The surface this nanobody covers is a run of β-strands and neighbouring helices, one of which presents a tryptophan to the binder. It belongs to an integrase DNA-binding domain-containing protein from Roseomonas mucosa. All structures and binding outcomes here are computed predictions, and none comes from an experiment.

Target sequence: MKVRALLAKGEAKRTSDGGNLYLVVTGPETGNWALRYMREGKAREMGLGAAVLDGRGAGLTLAEARDEAARLVRILRDGGDPLAVWIGME

Starting nanobody: QVQLQESGGGLVQAGDSLRLSCTTSGSIRNIVANGWFRQAPGEEREFGASIFWFGETEYADSVKGRFTISRDNAKNTVYLQMNSLKAEDTAVYYCAAKANRLGPGGPYEIYWGQGTQVTVSS

The predicted pose of the binder on its target:
Amino acid sequence: MKVRALLAKGEAKRTSDGGNLYLVVTGPETGNWALRYMREGKAREMGLGAAVLDGRGAGLTLAEARDEAARLVRILRDGGDPLAVWIGME
Amino acid sequence: QVQLQESGGGLVQAGDSLRLSCTTSGSIRNIVANGWFRQAPGEEREFGASIFWFGETEYADSVKGRFTISRDNAKNTVYLQMNSLKAEDTAVYYCAAKANRLGPGGPYEIYWGQGTQVTVSS
């Protein structure tokens, strides 16, 4: 995935990183990471945070987004729900 | 570093509406989700509602259709609109944020506010 070029182009679209991870561009230099998955027969999209090119700003780099996506996919594969992560967190 | 502050709690009558606010401040790398939880005396804290980065929402069955979570990113504020309140909604309401603190590769943690009391009299 060429994140810098996608952000610079600014075309509104979703671009797959080859799995459940997507870059969602909404305008010039405006992108967000998303996890797309199926739950109970419905397609779901979970935002993971703003896309950044390095670790100095608010948001996630490509490497960080890949790490988070891998963690969430593991939850899904184990029969969990990423949204249910709040349960039992006291 | 990360601070959540609830406001808008109070005493209301059954059937009334109330809107809670939660403002986030401090050094936050990334907020994945915001939520509202509640705790009645002698009970465990229970999930009420959550809103995710793209605005997808989830609700506990006990509040679904009556409560609405929303977010104003410009103000770093999350709201809980509570309609058709019942005595069993009486609790301390806590806002929560699942967020990565400053620093690359850090784990996501859950941050809690101090709570705001909601009391519903019949």

Numbering is sequential along each chain, with no antibody scheme, and residues belong to the binder unless marked as the target's. At the start, Ala33, Phe37, Phe47, Ser50, Ala96, Lys98 and Ile110 surround target Trp86, while the aromatic residues of CDR2 lie against the strands. Each mutant is made from, and compared with, the best design so far, called the reference.

The first mutant has tryptophan in place of Ile110, a CDR3 residue resting against target Trp86 and Met89. It ranks lower. No reliable binding pose emerges, perhaps because the indole is too large for this spot.

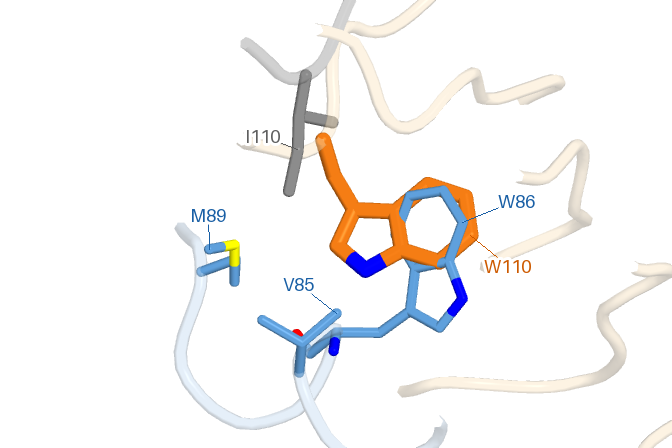
Tryptophan in place of Ile110, overlaid on the reference pose near target Trp86 and Met89, with the old side chain gray, the new one orange and target residues blue. In every panel, a dashed line is a polar contact in that particular model; only those that persist from model to model count as bonds in the text.

Arginine in place of Ile110 alters the same contact with target Trp86 and Met89. The mutation is predicted to weaken binding. The complex becomes uncertain, and a charged group plausibly suits these nonpolar neighbours poorly.

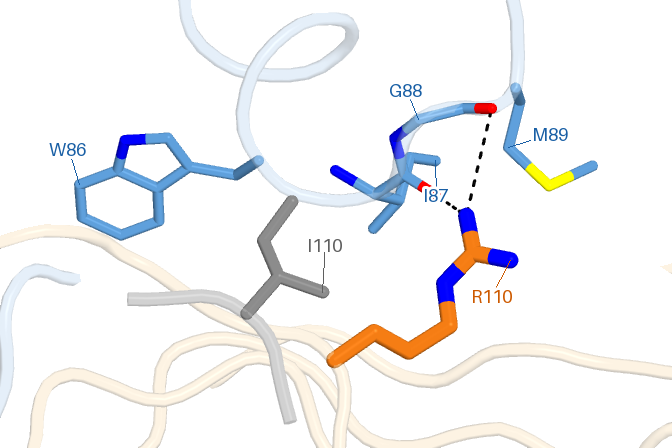
Arginine in place of Ile110, with target Trp86 through Met89.

The next mutant has tryptophan in place of Ala33 and Glu58, tyrosine in place of Phe52 and isoleucine in place of Trp53. Ala33 touches target Trp86, Phe52 meets target Met46 and Leu83, and Glu58 grazes that leucine. Trp53 hydrogen-bonds to target Asn32 and covers target Gly47, Gly49 and Ala50. The combination ranks lower and cannot be placed with confidence. Crowding at position 33 is one possible cause.

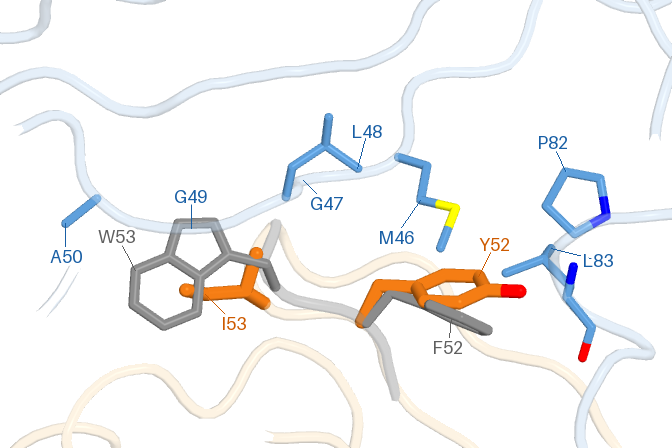
Isoleucine in place of Trp53 and tyrosine in place of Phe52, overlaid on the reference pose near target Met46 through Ala50 and Leu83.

Within CDR2, leucine goes in place of Phe52 and Phe54, serine in place of Trp53 and aspartate in place of Glu56. The three rings cover the target strands, Phe54 at target Asn32, Ala34, Glu45 and Gly47, and Glu56 forms a salt bridge with target Arg44. Predicted binding weakens. The pose is unresolved, possibly because so much aromatic surface disappears at once.

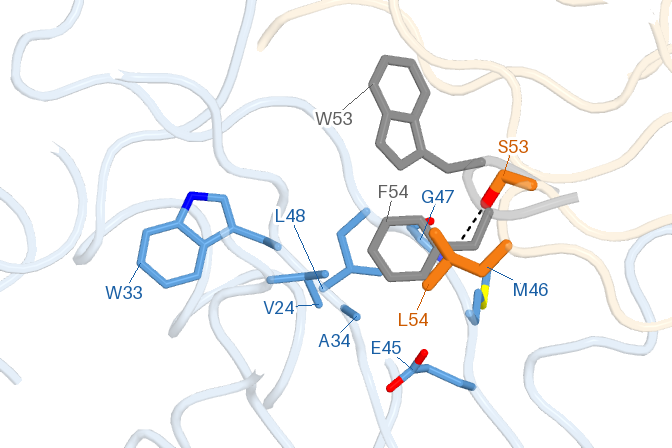
Leucine in place of Phe54 and serine in place of Trp53, with target Val24, Ala34 and Glu45 through Leu48.

Another mutant carries tyrosine in place of Glu56, the partner of target Arg44, and arginine in place of Tyr108, which leans on target Glu68. It ranks below the reference. Although arginine could in principle pair with that glutamate, there is no dependable pose to show it.

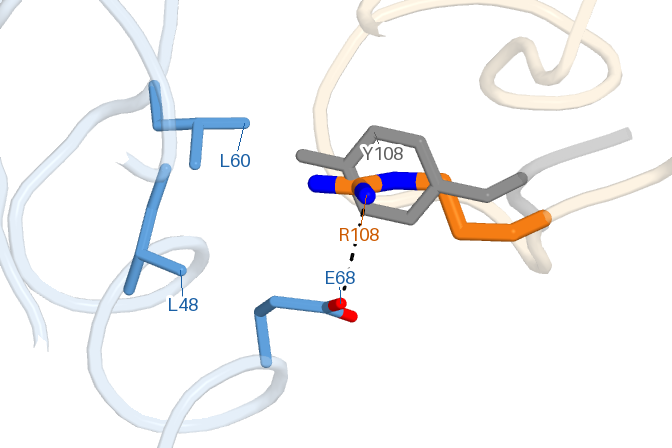
Arginine in place of Tyr108, with target Leu48, Leu60 and Glu68.

Next come threonine in place of Asn34, leucine in place of Phe54 and Lys98, and alanine in place of Leu102. Asn34 grazes target Trp86, Phe54 lies on the strands, and Leu102 has no lasting contact. Lys98 touches target Val85 and Trp86, with its charge near the likewise positive target Arg71. This mutant ranks far higher and becomes the reference.

The pose shifts. Leu98 sits against target Trp86, Leu54 keeps target Asn32, Glu45 and Gly47, and Thr34 and Ala102 remain peripheral. Asn30, Val32 and Phe47 gain packing with target Leu48, Met46 and Glu90, respectively, while Arg29 loses its salt bridge to target Glu64 and Trp53 leaves target Ala50. Removing charge repulsion while keeping nonpolar contact at position 98 is a plausible explanation, though no mutant isolates it.

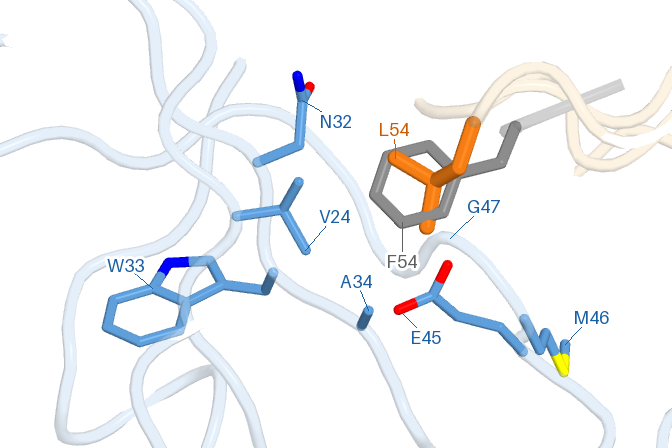
Leucine in place of Phe54, with target Val24, Asn32, Ala34, Glu45 and Gly47.

On this background, glutamine goes in place of Arg29, tryptophan in place of Glu58, tyrosine in place of Ala97 and methionine in place of Tyr108. Arg29 bonds to the backbone of target Ala58, Glu58 pairs with target Arg44 near target Glu90, and Ala97 skims target Trp86. Tyr108 touches target Met46 and hydrogen-bonds to target Glu68. Binding is predicted to weaken greatly. No convincing complex forms, which may reflect the combined loss of polar contacts.

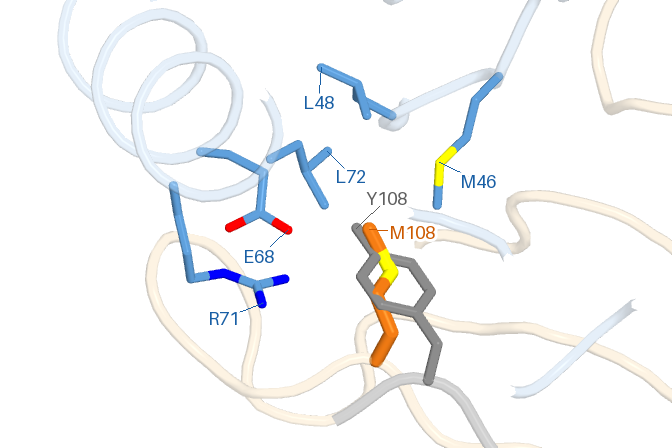
Methionine in place of Tyr108, with target Met46, Glu68, Arg71 and Leu72.

The following mutant has methionine in place of Thr34, valine in place of Phe52, leucine in place of Trp53 and tryptophan in place of Ala96. Trp53 hydrogen-bonds to target Asn32, and the others border target Trp86, with Phe52 also on target Leu83. It ranks far lower, with an uncertain pose. The redistributed bulk may spoil the pocket for the target tryptophan.

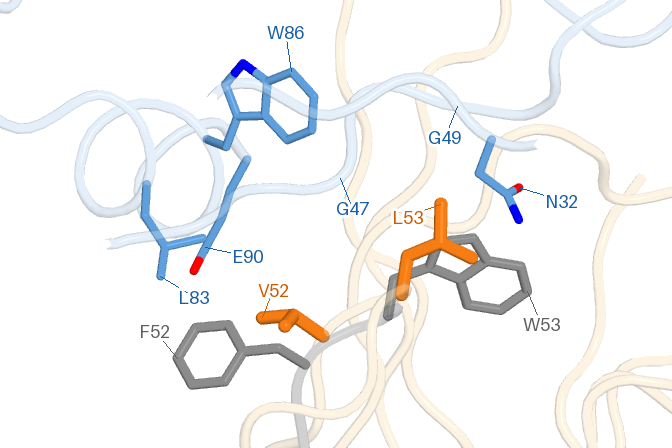
Leucine in place of Trp53 and valine in place of Phe52, with target Asn32, Gly47, Leu83 and Trp86.

Phenylalanine in place of Ala33, beside target Trp86, is paired with lysine in place of Glu58, near target Arg44 and Glu90. Predicted binding falls sharply, and the nanobody finds no clear placement. The ring may crowd the pocket, or the lysine may repel target Arg44.

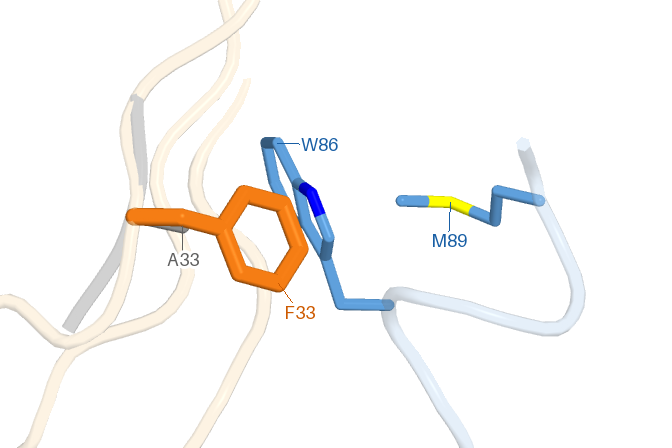
Phenylalanine in place of Ala33, overlaid on the reference pose near target Trp86 and Met89.

Isoleucine in place of Val32 enlarges a CDR1 side chain touching target Met46. The mutant ranks lower. Ile32 keeps that contact and Arg29 regains its salt bridge to target Glu64, so the contacts do not explain the decline.

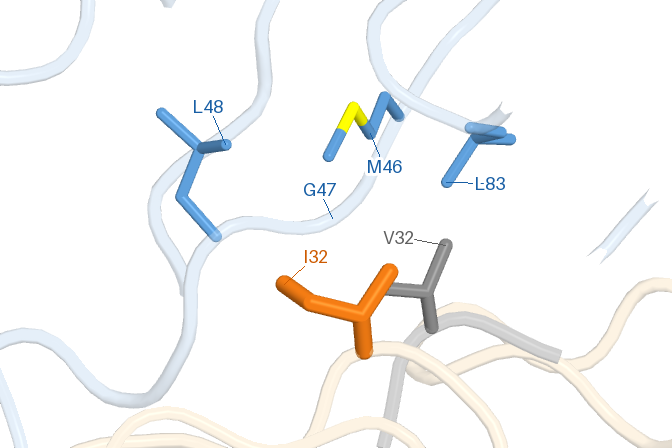
Isoleucine in place of Val32, with target Met46, Gly47, Leu48 and Leu83.

Aspartate in place of Thr34, at the edge of target Trp86, accompanies arginine in place of Tyr108, which contacts target Met46 and Glu68. The pair is predicted to weaken binding substantially. No trustworthy pose results, and new charges beside nonpolar groups may be costly to desolvate.

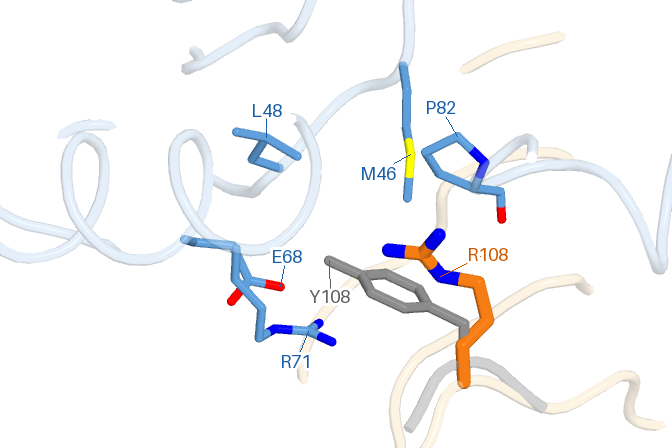
Arginine in place of Tyr108, overlaid on the reference pose near target Met46, Glu68 and Arg71.

Isoleucine in place of Val32, against target Met46, now comes with leucine in place of Pro104, which touches target Leu60. This mutant ranks higher, and both mutations are carried forward. Ile32 keeps its partner, while Leu104 has no stable one. Leu98 gains target Pro82, and Tyr108 trades target Met46 for target Leu72. Since Ile32 alone ranks lower, the gain depends on Leu104, perhaps because removing proline lets CDR3 settle differently.

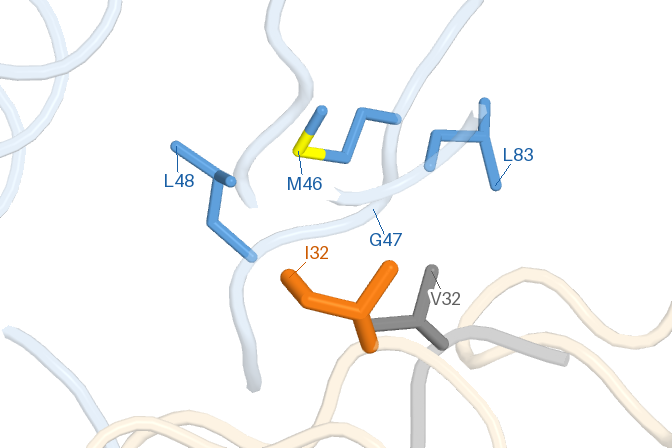
Isoleucine in place of Val32 in the double mutant, with target Met46 through Leu48 and Leu83.

Alanine in place of Arg29 shortens a side chain that now only brushes target Leu60 and Glu64. It ranks far lower. Ala29 grazes target Asn32, Trp53 loses its hydrogen bond there and its contact with target Gly49, and Leu54 moves from target Asn32 to target Val24. Ile32 picks up target Gly47, and Tyr108 regains target Met46. Despite its sparse contacts, the arginine may help position the loops.

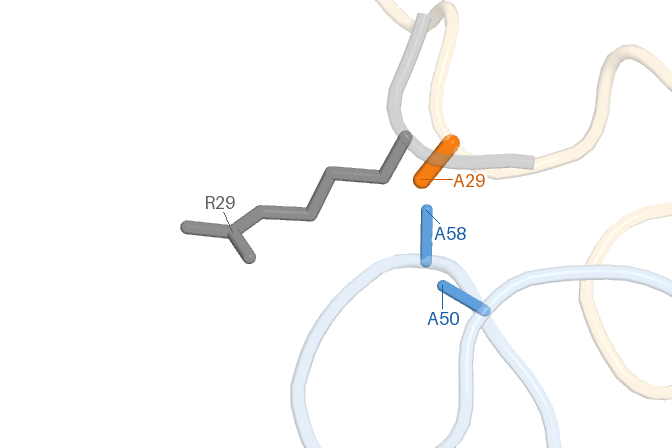
Alanine in place of Arg29, with the reference binder overlaid on the new pose near target Ala50 and Ala58.

Tryptophan in place of Asn30 changes a CDR1 residue lying against target Leu48. The mutation is predicted to strengthen binding and joins the reference. Trp30 covers target Gly47, Leu48 and Gly49 and hydrogen-bonds to the backbone of target Gly47. Trp53 gains target Ala34, Glu45 and Met46 but gives up target Gly49 and its bond to target Asn32, and Ser50 loses a hydrogen bond to target Trp86. Glycines leave the strand backbone exposed, which probably suits a broad, flat ring.

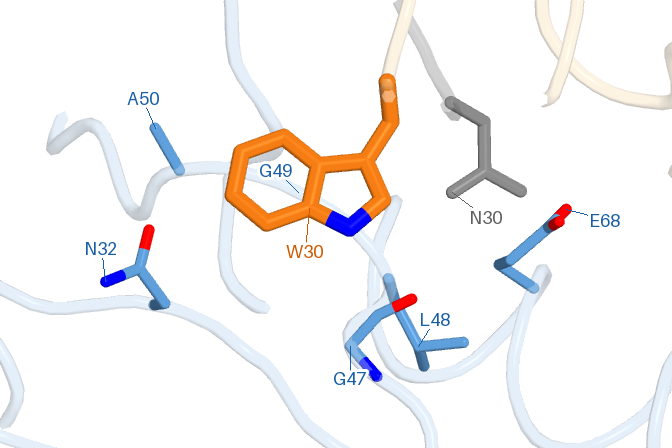
Tryptophan in place of Asn30, with target Asn32, Gly47 through Ala50 and Glu68.

Threonine in place of Glu58, which sits against the like-charged target Glu90, is combined with tyrosine in place of Ile110, on target Trp86 and Met89. The mutant ranks far lower and lacks a credible pose. Earlier single mutations suggest that losing Ile110 contributes, though the threonine could too.

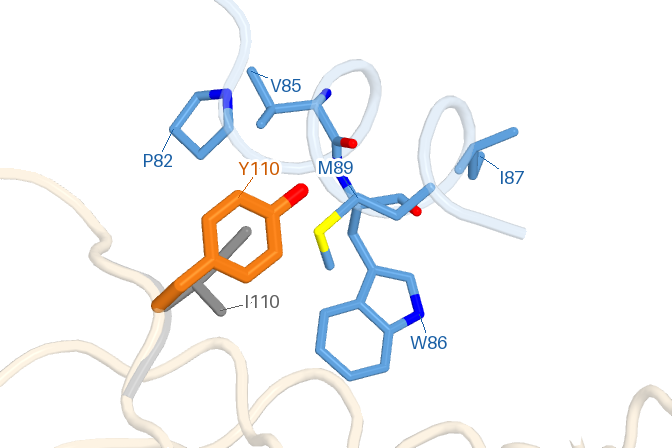
Tyrosine in place of Ile110, overlaid on the reference pose near target Pro82, Trp86 and Met89.

Lysine goes in place of Arg29, which here bonds to the backbone of target Leu48 and pairs with target Glu68, and threonine in place of Ile110, on target Trp86 and Met89. Predicted binding is much weaker, and the placement is doubtful. Lysine keeps the charge without arginine's hydrogen-bonding geometry, and threonine offers less nonpolar surface, so either could be responsible.

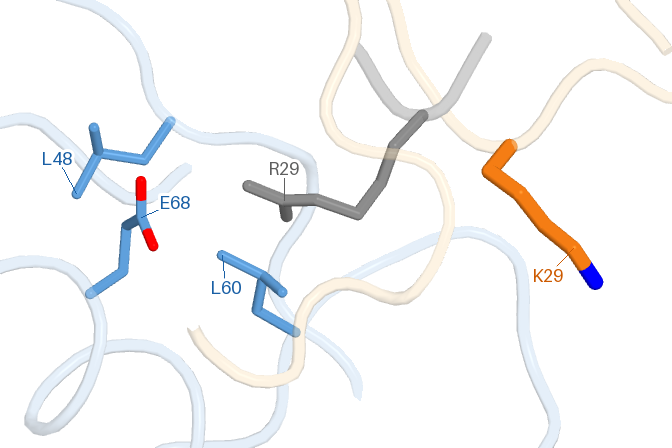
Lysine in place of Arg29, with target Leu48, Leu60 and Glu68.

Another mutant has alanine in place of Arg29, asparagine in place of Trp30, and serine in place of Trp53 and Gly106. Arg29 holds target Leu48 and Glu68, the tryptophans cover the strands, and the Gly106 backbone bonds to target Arg71. It ranks far lower. In a shifted pose, Ala29 and Asn30 meet target Ala58, with Asn30 bonding to the backbone there and at target Gly59. Ser53 hardly reaches target Gly47, Ser106 has no steady partner, and Leu98 leaves target Pro82. The new contacts apparently cannot replace those lost.

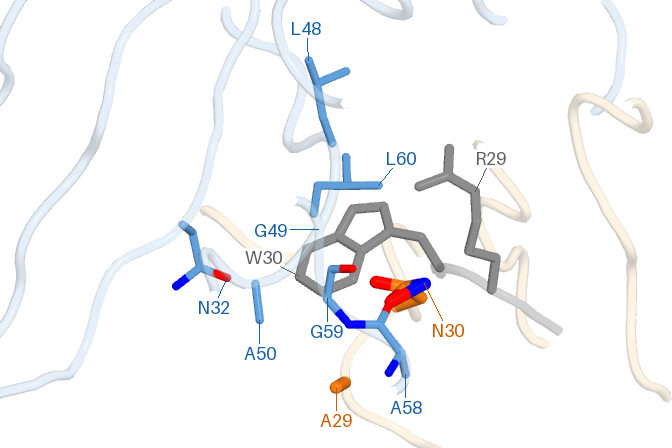
Asparagine in place of Trp30 and alanine in place of Arg29, with target Leu48 through Ala50 and Ala58 through Leu60.

The best design overall is the reference that gains Trp30, and it also carries Ile32, Thr34, Leu54, Leu98, Ala102 and Leu104. It ranks far higher than the start and has a confidently predicted interface.

Final nanobody: QVQLQESGGGLVQAGDSLRLSCTTSGSIRWIIATGWFRQAPGEEREFGASIFWLGETEYADSVKGRFTISRDNAKNTVYLQMNSLKAEDTAVYYCAALANRAGLGGPYEIYWGQGTQVTVSS

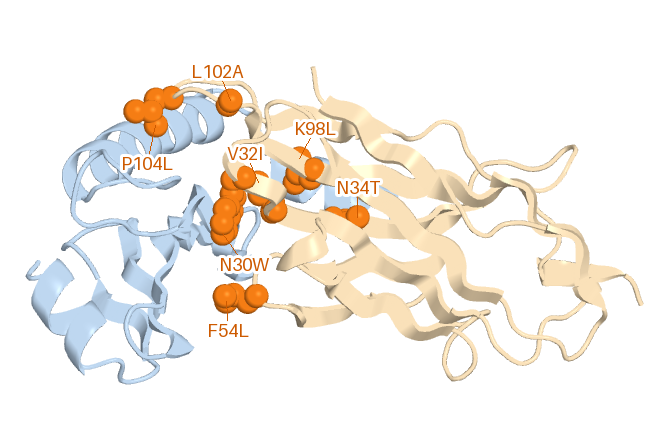
The whole final complex, with the target pale blue, the binder pale orange and side chains that differ from the start as orange spheres.

The predictions favor a mostly nonpolar pocket around target Trp86 and Met89, built from small Ala33, Ser50 and Ala96, aromatic Phe37 and Phe52, and aliphatic Leu98 and Ile110. They favor broad rings at positions 30 and 53 over the strand around target Gly47. Target Glu68 is met by arginine at 29 and tyrosine at 108, and leucine is preferred to proline at 104, at least alongside Ile32. Single mutations support Arg29, Trp30 and Ile110 most directly, while the other preferences rest on combinations. The changes to avoid appear to be added bulk or charge in the tryptophan pocket, a positive side chain near target Arg71, shortening Arg29, and stripping the tryptophans from the strands.